# Editing an antibody Fv against an Acetobacteraceae cold-shock protein

Target, a cold-shock DNA-binding family protein from Acetobacteraceae: MPTGTVVWYQAHKGYGFIRPDDGGPDVMVHASVVEAAGRRELKKGEEITYEATQLPKKPAPIVTRIAPG

Starting binder, an antibody Fv: VH: QVQLVQSGAEVKKPGSSVKVSCKASGGNFAYSHFSWVRQAPGQGLEWMGWILFGYGITNYAQKFQGRVIITADESSNTAYMELNSLKSEDTAVYYCAKDEYDPESIKTGEDDPDMDIWGQGTMVTVSS VL: DIVLTQTPLSLPVSLGDQASISCRSSQSLVHSDGTNLLHWYLQKPGQSPKLLIYKASDRASGVPDRFSGSGSGTDFTLKISRVEAEDLGVYFCSQDIRYNSITFGAGTKLELK

Here is the predicted structure of the unmutated complex.
């Protein structure tokens, strides 16, 4: 599973971004995925293990799952 | 400059459905929340839900869960709100509203105001 | 749901008066970065709501400095230092501390005596 570092996450906006450790574009993470992992938020600089996919015609890949901490 | 233009007034019978459109122009909307807010005559504002426009992710107020469907069509820059099983209590002006998008805010995570830009409203009247 | 209670519901004024409107939240509106996610809207008769104040105290673009917002946590106030005719209408507070639950106060109607 890929790993990356949280660039920022704002729970009241309902999304944020993770920077992949192996390079590539920043990946968008939505609050629904964060909450499904039992979390209320992500912290800037936190290391995250995740799965992601590139949706057609979207500006960034989207996280589909976050592994438990 | 961002503008939101909504579809015209509708008169509906109880038990039917309505679908209101909200066409956005003048910006990039991929990371914008488009909210739907209604106001019954002489009453206050009631948030119905939002869609994260470029990703199709939705959240609905509990009161409307199961009756409201919010969608987005990126090819036409248009958000839609469909309200099913209409009742006379659903007679209201329906507004779309979005946060103001700022590309620098995305890079830095700066917090832009929610519901800064509003459409003109769409009157939906439910009567027999 | 977070309940926002506005007082008063009706505020009769004369032009030139100072006006003060309260919004009390059932839960804290302080975000983890220390900001208060409480916003104020003005709806003039026949118009869409317009954002007036965001994050408790920041004026939206084009809003005169006679409008000021204050408060934190659960207690918030909107003040108008000198009411003008264009300020008449209904004022709503709103909160968005959670991405999936936005609520409004019932509104305060600012009207001439």
């Amino acid at each position: 599973m890929p790993t990356g570092t949280v660039v920022w996450y704002q729970a009241h906006k309902g999304y944020g971004f993770i920077r992949p450790d192996d390079g590539g574009p920043d990946v968008m993470v939505h609050a629904s995925v964060v909450e499904a992992a039992g979390r209320r938020e992500l912290k800037k600089g936190e290391e995250i293990t995740y799965e992601a996919t590139q949706l057609p015609k979207k500006p960034a890949p989207i996280v589909t799952r976050i592994a438990p901490g | 400059q961002v503008q939101l233009v909504q579809s015209g007034a509708e008169v509906k019978k109880p038990g039917s459905s309505v679908k209101v459109s909200c066409k956005a122009s003048g910006g990039n909307f991929a990371y914008s929340h488009f909210s739907w807010v209604r106001q019954a005559p002489g009453q206050g504002l009631e948030w119905m839900g939002w869609i994260l426009f470029g990703y199709g992710i939705t959240n609905y107020a509990q009161k409307f869960q199961g009756r409201v469907i919010i969608t987005a069509d990126e090819s036409s820059n248009t958000a839609y709100m469909e309200l099913n099983s209409l009742k006379s209590e659903d007679t209201a002006v329906y507004y779309c509203a979005k946060d103001e998008y700022d590309p620098e805010s995305i890079k830095t995570g700066e917090d832009d105001p929610d519901m800064d830009i509003w459409g003109q409203g769409t009157m939906v009247t439910v009567s027999s | 749901d977070i309940v926002l209670t506005q007082t008063p519901l009706s505020l009769p004024v004369s032009l030139g008066d100072q006006a003060s409107i309260s919004c009390r939240s059932s839960q804290s509106l302080v975000h983890s970065d220390g900001t208060n996610l409480l916003h104020w809207y003005l709806q003039k008769p026949g118009q869409s709501p317009k954002l007036l104040i965001y994050k408790a105290s920041d004026r939206a673009s084009g809003v005169p400095d006679r409008f000021s917002g204050s408060g934190s946590g659960t207690d918030f106030t909107l003040k108008i230092s000198r009411v003008e005719a264009e300020d008449l209408g209904v004022y709503f507070c709103s909160q968005d501390i959670r991405y999936n639950s936005i609520t409004f106060g019932a509104g305060t109607k600012l009207e001439l005596k």

H: and L: mark the binder's heavy and light chains, each numbered sequentially, and unprefixed residues belong to the target. All structures and outcomes here are a model's predictions, plausible but never checked by experiment.

The site spanned a strand face (including Trp8, Tyr15, Phe17, Met28 and His30), a loop bearing His12 and Lys13, a helix with Ala31 and Glu35, and a loop from Lys58 to Ala60. At the start, the heavy chain covered much of the strand face and the Pro59 loop, the light chain reached the helix, and both met His12. Each round was compared with the reference, the best design up to that point.

## Round 1: H:Asn59Gln, H:Thr108Ser, L:Tyr99Phe

In this binder, the three edits did not appreciably alter predicted binding. H:Asn59 in CDR-H2 had only grazed His30, and neither new heavy-chain residue held a steady contact. In CDR-L3, L:Phe99 lost the tyrosine's hydrogen bond to Glu35 and its contact with His30, but still lay against Gly14, Ala31 and Glu35. The ring may therefore have mattered more than the hydroxyl. The reference stood.

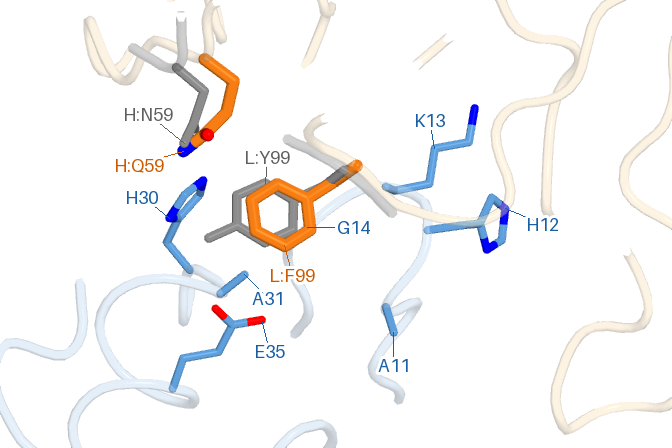
L:Tyr99Phe and H:Asn59Gln near Gly14, His30 and Glu35, with old side chains gray, new ones orange and target residues blue. Dashes in these pictures mark polar contacts in a single prediction; the description keeps to bonds found in a majority of the models.

## Round 2: H:Leu52Val, H:Tyr55Arg

Note on this CDR-H2 pair: predicted binding went down. H:Leu52 had brushed Met28 and His30, while H:Tyr55 had rested on Met28, Pro59 and Ile62 and hydrogen-bonded to the Ala60 backbone. The variant could not be placed reliably. Arginine plausibly suited that hydrophobic patch poorly, though the valine could share the blame. Neither edit was kept.

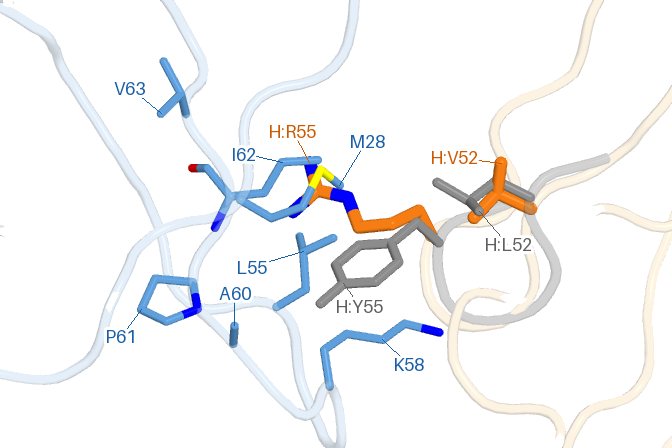
H:Tyr55Arg and H:Leu52Val laid onto the earlier design's pose, near Met28, Ala60 and Ile62.

## Round 3: H:Tyr31Ile, H:Lys107Ile, L:Tyr99His

Against the reference, these edits were predicted to leave a poorer binder. H:Tyr31 in CDR-H1 had spanned Tyr15, Phe17 and Pro59, and isoleucine missed the proline. H:Ile107 in CDR-H3 added only a glancing contact with Val7. L:His99 left the helix for the His12 to Gly14 stretch, forming a backbone hydrogen bond with His12. Either tyrosine replacement could have caused the drop, and the set was discarded.

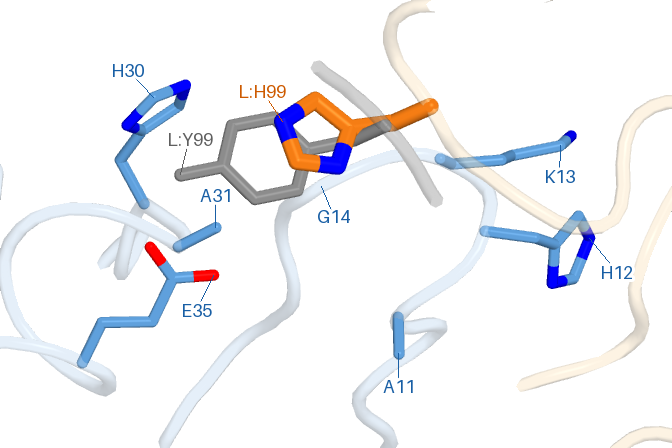
L:Tyr99His with His12, Gly14, Ala31 and Glu35.

## Round 4: H:Tyr31Ser

Entry for H:Tyr31Ser: relative to the reference, predicted binding deteriorated. Serine scarcely reached Tyr15 and gave up Phe17 and Pro59, and H:Tyr55 lost its hydrogen bond to Ala60. This lone edit suggested that a large side chain was needed to bridge the target's aromatic rings and the proline. Tyrosine stayed.

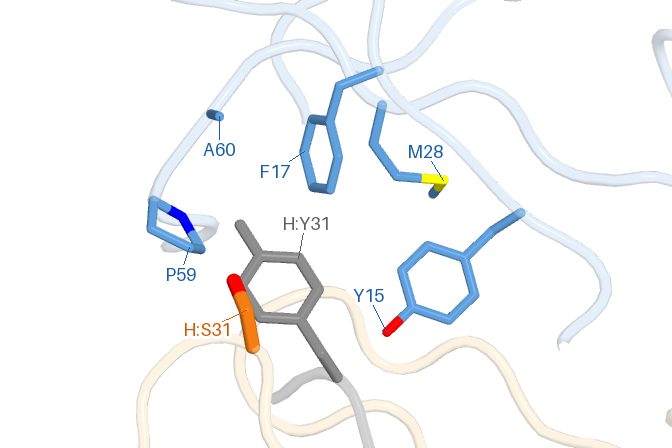
H:Tyr31Ser with Tyr15, Phe17 and Pro59.

## Round 5: H:Tyr31Arg

In this binder, H:Tyr31Arg reduced predicted binding. Arginine kept Pro59 but lost Tyr15 and Phe17. H:Ala30 also left Pro59, and H:His33 let go of Lys13. New contacts from H:Ile57 to Met28 and H:Asn59 to His30 did not compensate. Length apparently could not replace a flat ring, and the edit was dropped.

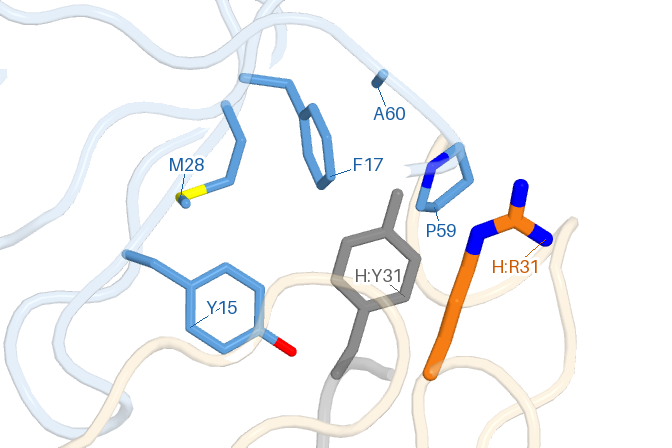
H:Tyr31Arg with Tyr15, Phe17 and Pro59.

## Round 6: H:Leu52Val, H:Gly109Leu, L:Tyr99Ile

Note on these three edits: predicted binding went down sharply. No trustworthy pose emerged, so the cause stayed uncertain. H:Gly109 in CDR-H3 had made a backbone hydrogen bond to Gln10, and leucine may have crowded that loop. The variant also lacked the L:Tyr99 ring against the helix and had a shorter side chain at H:52. The reference was unchanged.

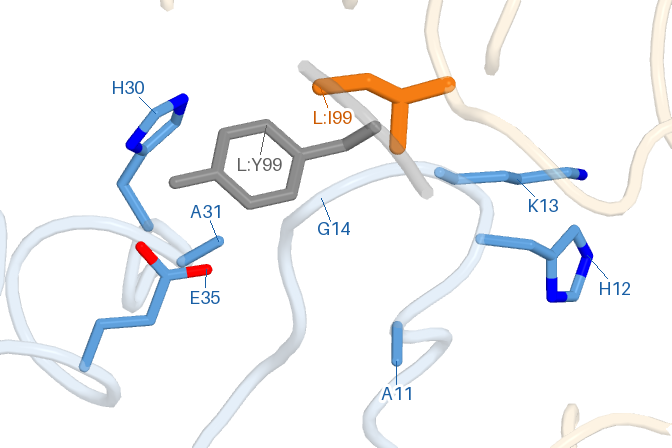
L:Tyr99Ile with Gly14, His30, Ala31 and Glu35.

## Round 7: H:Asp111Ile

Against the reference, H:Asp111Ile was predicted to leave a better binder. The CDR-H3 aspartate had hydrogen-bonded to His12 and formed a salt bridge with Lys13, whereas isoleucine held no steady contact, so the contacts did not explain the gain. Lys13 did have another acidic partner in the resulting model, H:Asp99. This variant became the reference.

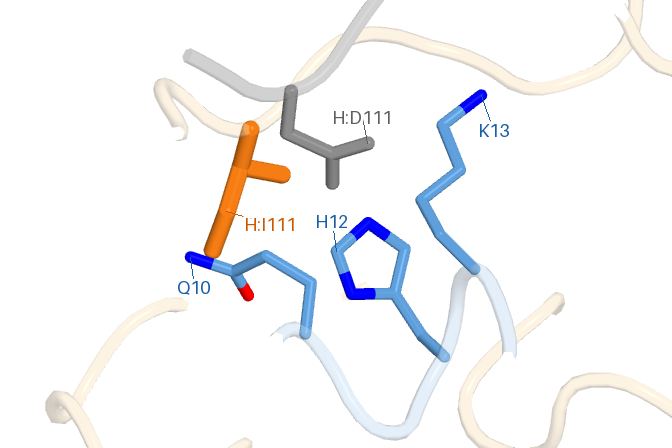
H:Asp111Ile with Gln10, His12 and Lys13.

## Round 8: H:Tyr55Phe

Entry for H:Tyr55Phe: relative to the reference, predicted binding deteriorated. The ring stayed on Met28, Pro59 and Ile62, but the hydrogen bond to Ala60 gave way to simple packing and a backbone bond to Lys58. Elsewhere H:Tyr101 gained Trp8, while H:Tyr31 lost Tyr15 and L:Tyr99 lost Glu35. The hydroxyl may have helped to seat this version of the binder. The edit was not adopted.

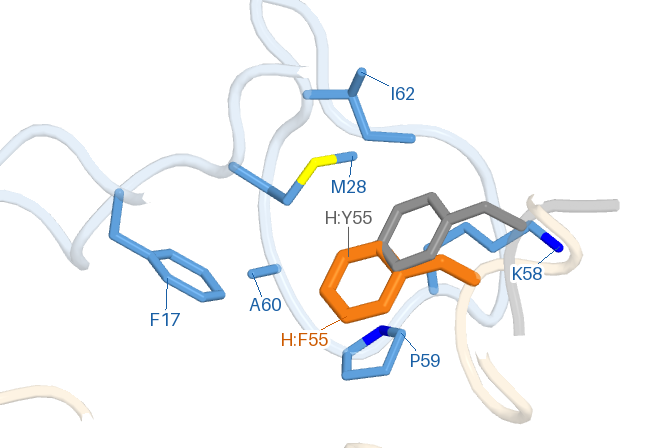
H:Tyr55Phe with Met28, Lys58, Pro59, Ala60 and Ile62.

## Round 9: H:Tyr55Arg, H:Asp99Trp

In this binder, the two edits greatly reduced predicted binding. The model found no dependable pose. Arginine again put a charge where a ring had covered the Met28 patch, and tryptophan removed the CDR-H3 acid that had paired with Lys13. Either could have been costly, and both were discarded.

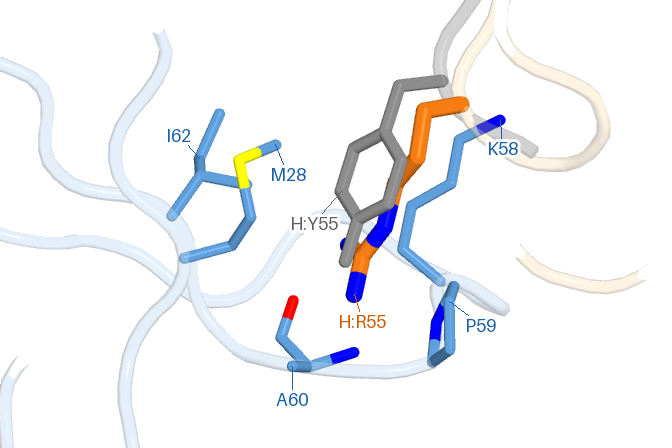
H:Tyr55Arg laid onto the earlier design's pose, near Met28, Pro59 and Ile62.

## Round 10: H:Tyr31Arg, L:Ile97Thr

Note on this pair: predicted binding went down. H:Arg31 merely skimmed Pro59 and Ala60, losing the tyrosine's hold on Tyr15 and Phe17, and H:His33 again lost its hydrogen bond to Lys13. Position L:97 in CDR-L3 hardly met His12 with either side chain. Given round 5, the arginine was the likelier cause. The reference stood.

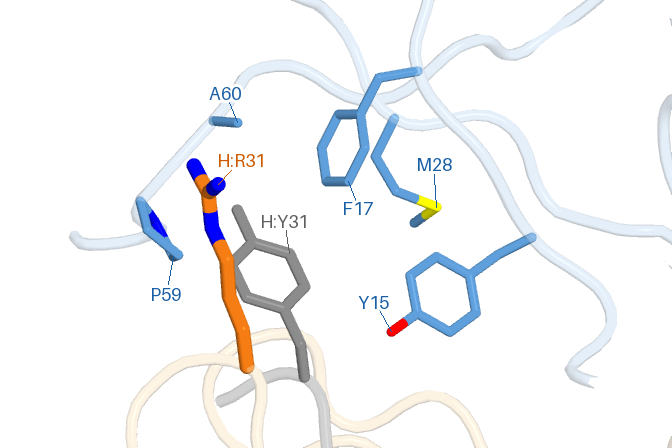
H:Tyr31Arg with Tyr15, Phe17, Pro59 and Ala60.

## Round 11: H:Tyr55Phe, L:Leu37Tyr

Against the reference, this pair was predicted to leave a better binder. In CDR-L1, L:Leu37 had only leaned on His12, and tyrosine added a hydrogen bond to that packing. H:Phe55 covered Met28, Pro59, Ala60 and Ile62. The gain came despite the loss of contacts from H:Tyr31 to Tyr15, H:Gly54 to Lys58 and L:His31 to His12. Since H:Tyr55Phe alone had hurt this same reference, L:Tyr37 probably drove the improvement. Both edits were carried forward.

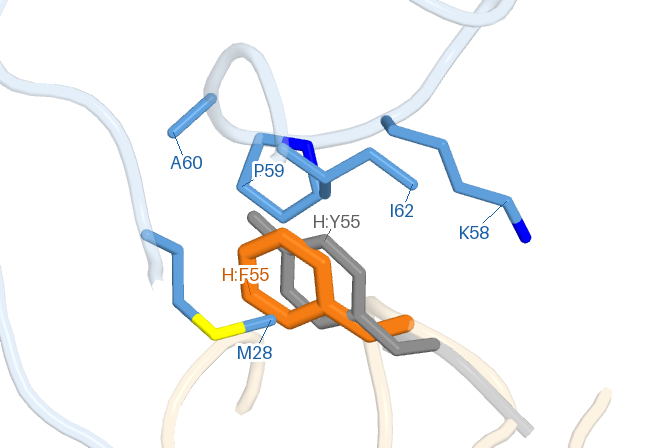
H:Tyr55Phe with Met28, Pro59, Ala60 and Ile62.

## Round 12: L:Asp96Asn

Entry for L:Asp96Asn: relative to the reference, predicted binding improved. This CDR-L3 position sat at the fringe of His12 before and after, so the effect looked indirect. H:Ile111 and H:Asp114 gained contact with Lys13, and L:His31 hydrogen-bonded to Glu41. Removing a charge while keeping the shape may have let nearby loops settle. The variant became the reference.

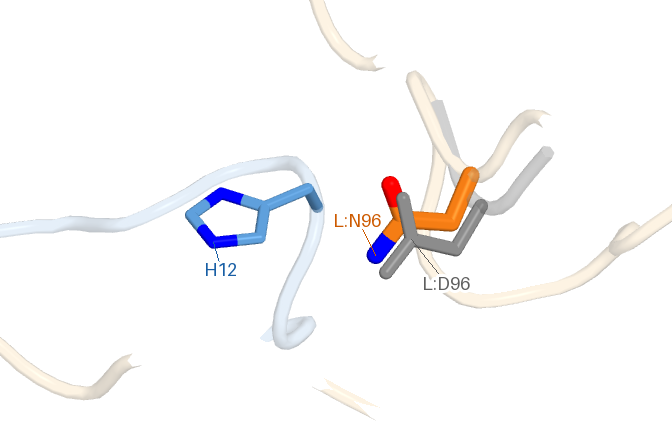
L:Asp96Asn with His12.

## Round 13: L:Tyr99Lys

In this binder, L:Tyr99Lys greatly reduced predicted binding. Lysine formed a salt bridge with Glu35 and touched His12, Gly14 and Ala31. However, the tyrosine's backbone hydrogen bond to Ala11 and its packing on Lys13 disappeared, as did the contact from H:Asp114 to Lys13. A flexible charged chain seemed a poor substitute for a broad ring between loop and helix. Tyrosine was retained.

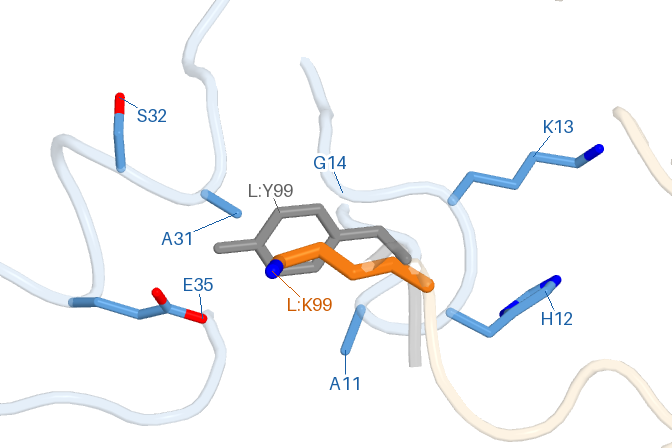
L:Tyr99Lys with Ala11, Gly14, Ala31 and Glu35.

## Round 14: H:Tyr101Arg, L:Arg98Lys

Note on this pair: predicted binding roughly stayed put. In CDR-H3, H:Tyr101 had held no steady contact, and arginine hydrogen-bonded to Gln10 but brought its charge near Lys13. In CDR-L3, lysine gave up the salt bridge from L:Arg98 to Glu35 while escaping the like charge of Arg40. H:Ile111 shifted from Trp8 and Lys13 to His12. Gains and losses may have cancelled, and the reference stood.

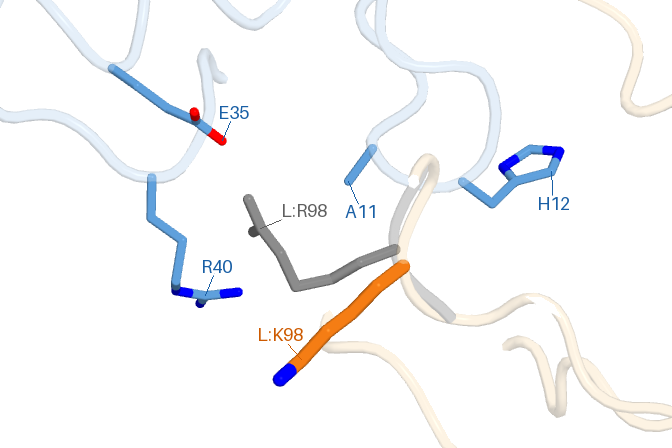
L:Arg98Lys with His12, Glu35 and Arg40.

## Round 15: H:Tyr101Arg, H:Ile111Asp, H:Asp112Thr

Against the reference, these CDR-H3 edits were predicted to leave a better binder. H:Arg101 lay against Trp8 and hydrogen-bonded to Gln10. The restored H:Asp111 traded isoleucine's packing on Trp8 and Lys13 for contact with Gln10 and a hydrogen bond to His12. H:Thr112 made a backbone hydrogen bond to Lys13, where aspartate had only brushed His12. H:Ile106 also gained Trp8 and Tyr15.

No single edit could be credited, and with round 7 the result suggested that the preference at H:111 depended on its surroundings. All three were carried forward.

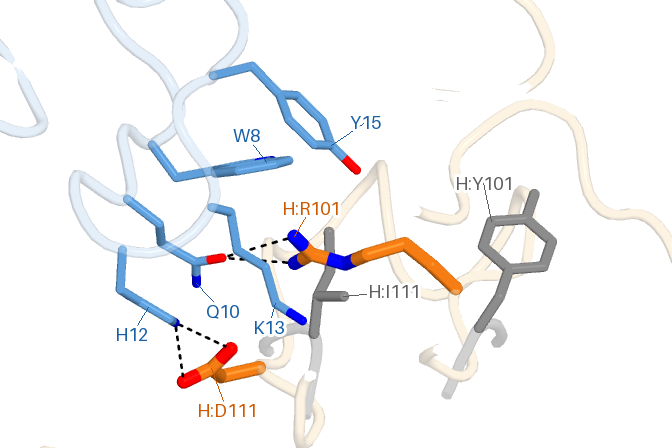
H:Ile111Asp and H:Tyr101Arg with Trp8, Gln10, His12 and Lys13.

## Round 16: H:Gly54Asp, H:Gly109Pro, L:Tyr99Gln

Entry for these three edits: relative to the reference, predicted binding deteriorated. H:Asp54 in CDR-H2 pressed on Pro59, which glycine had hardly reached. H:Pro109 met Trp8 but lost the backbone hydrogen bond to Gln10, and L:Gln99 lost Ala11 and Glu35. H:Arg101 also left Trp8, and H:Ile106 left Tyr15. The cost could not be divided among the edits, and none was kept.

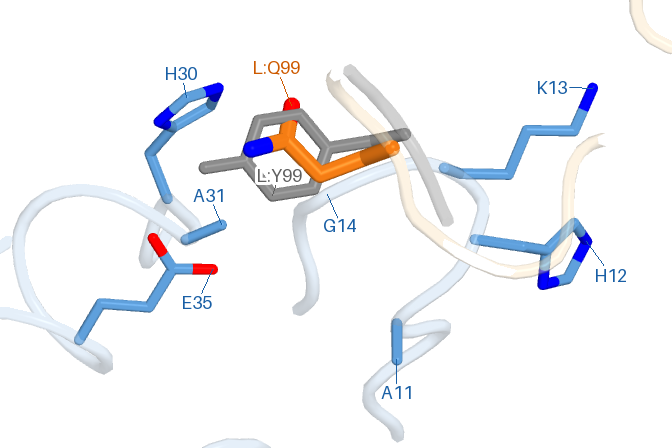
L:Tyr99Gln with Ala11, Gly14, Ala31 and Glu35.

## The final design

The round 15 variant was the best overall, with a confidently modelled interface and far better predicted binding than the start. It carried H:Tyr55Phe, H:Tyr101Arg, H:Asp112Thr, L:Leu37Tyr and L:Asp96Asn, with H:111 back at aspartate.

Final sequence: VH: QVQLVQSGAEVKKPGSSVKVSCKASGGNFAYSHFSWVRQAPGQGLEWMGWILFGFGITNYAQKFQGRVIITADESSNTAYMELNSLKSEDTAVYYCAKDERDPESIKTGEDTPDMDIWGQGTMVTVSS VL: DIVLTQTPLSLPVSLGDQASISCRSSQSLVHSDGTNYLHWYLQKPGQSPKLLIYKASDRASGVPDRFSGSGSGTDFTLKISRVEAEDLGVYFCSQNIRYNSITFGAGTKLELK

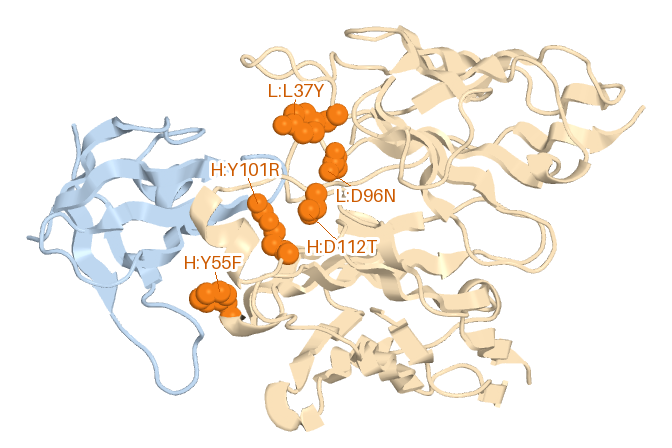
The whole final complex, with the target pale blue, the binder pale orange and side chains that differ from the start as orange spheres.

## What the target wants from a binder

The predictions favored aromatic rings at three anchors: H:Tyr31 by Tyr15, Phe17 and Pro59; H:55 on the Met28, Pro59 and Ile62 patch; and L:99 between Gly14 and the Glu35 helix. Phenylalanine was tolerated at the last two within combinations, although alone it hurt at H:55.

Around His12 and Lys13, the predictions favored L:Tyr37, which both packed and hydrogen-bonded, and neutral asparagine at L:96. The best model paired Lys13 with the acids H:Asp99 and H:Asp114, and Glu35 with L:Arg98. H:Arg101, H:Asp111 and H:Thr112 were favored as a set along Trp8 to Lys13, with H:Ile106 covering the aromatic face.

The predictions argued against small, aliphatic or charged replacements for the anchor rings, even one that offered a salt bridge. They also leaned against replacing H:Gly109 or shortening H:Leu52, though those changes were only tried alongside others.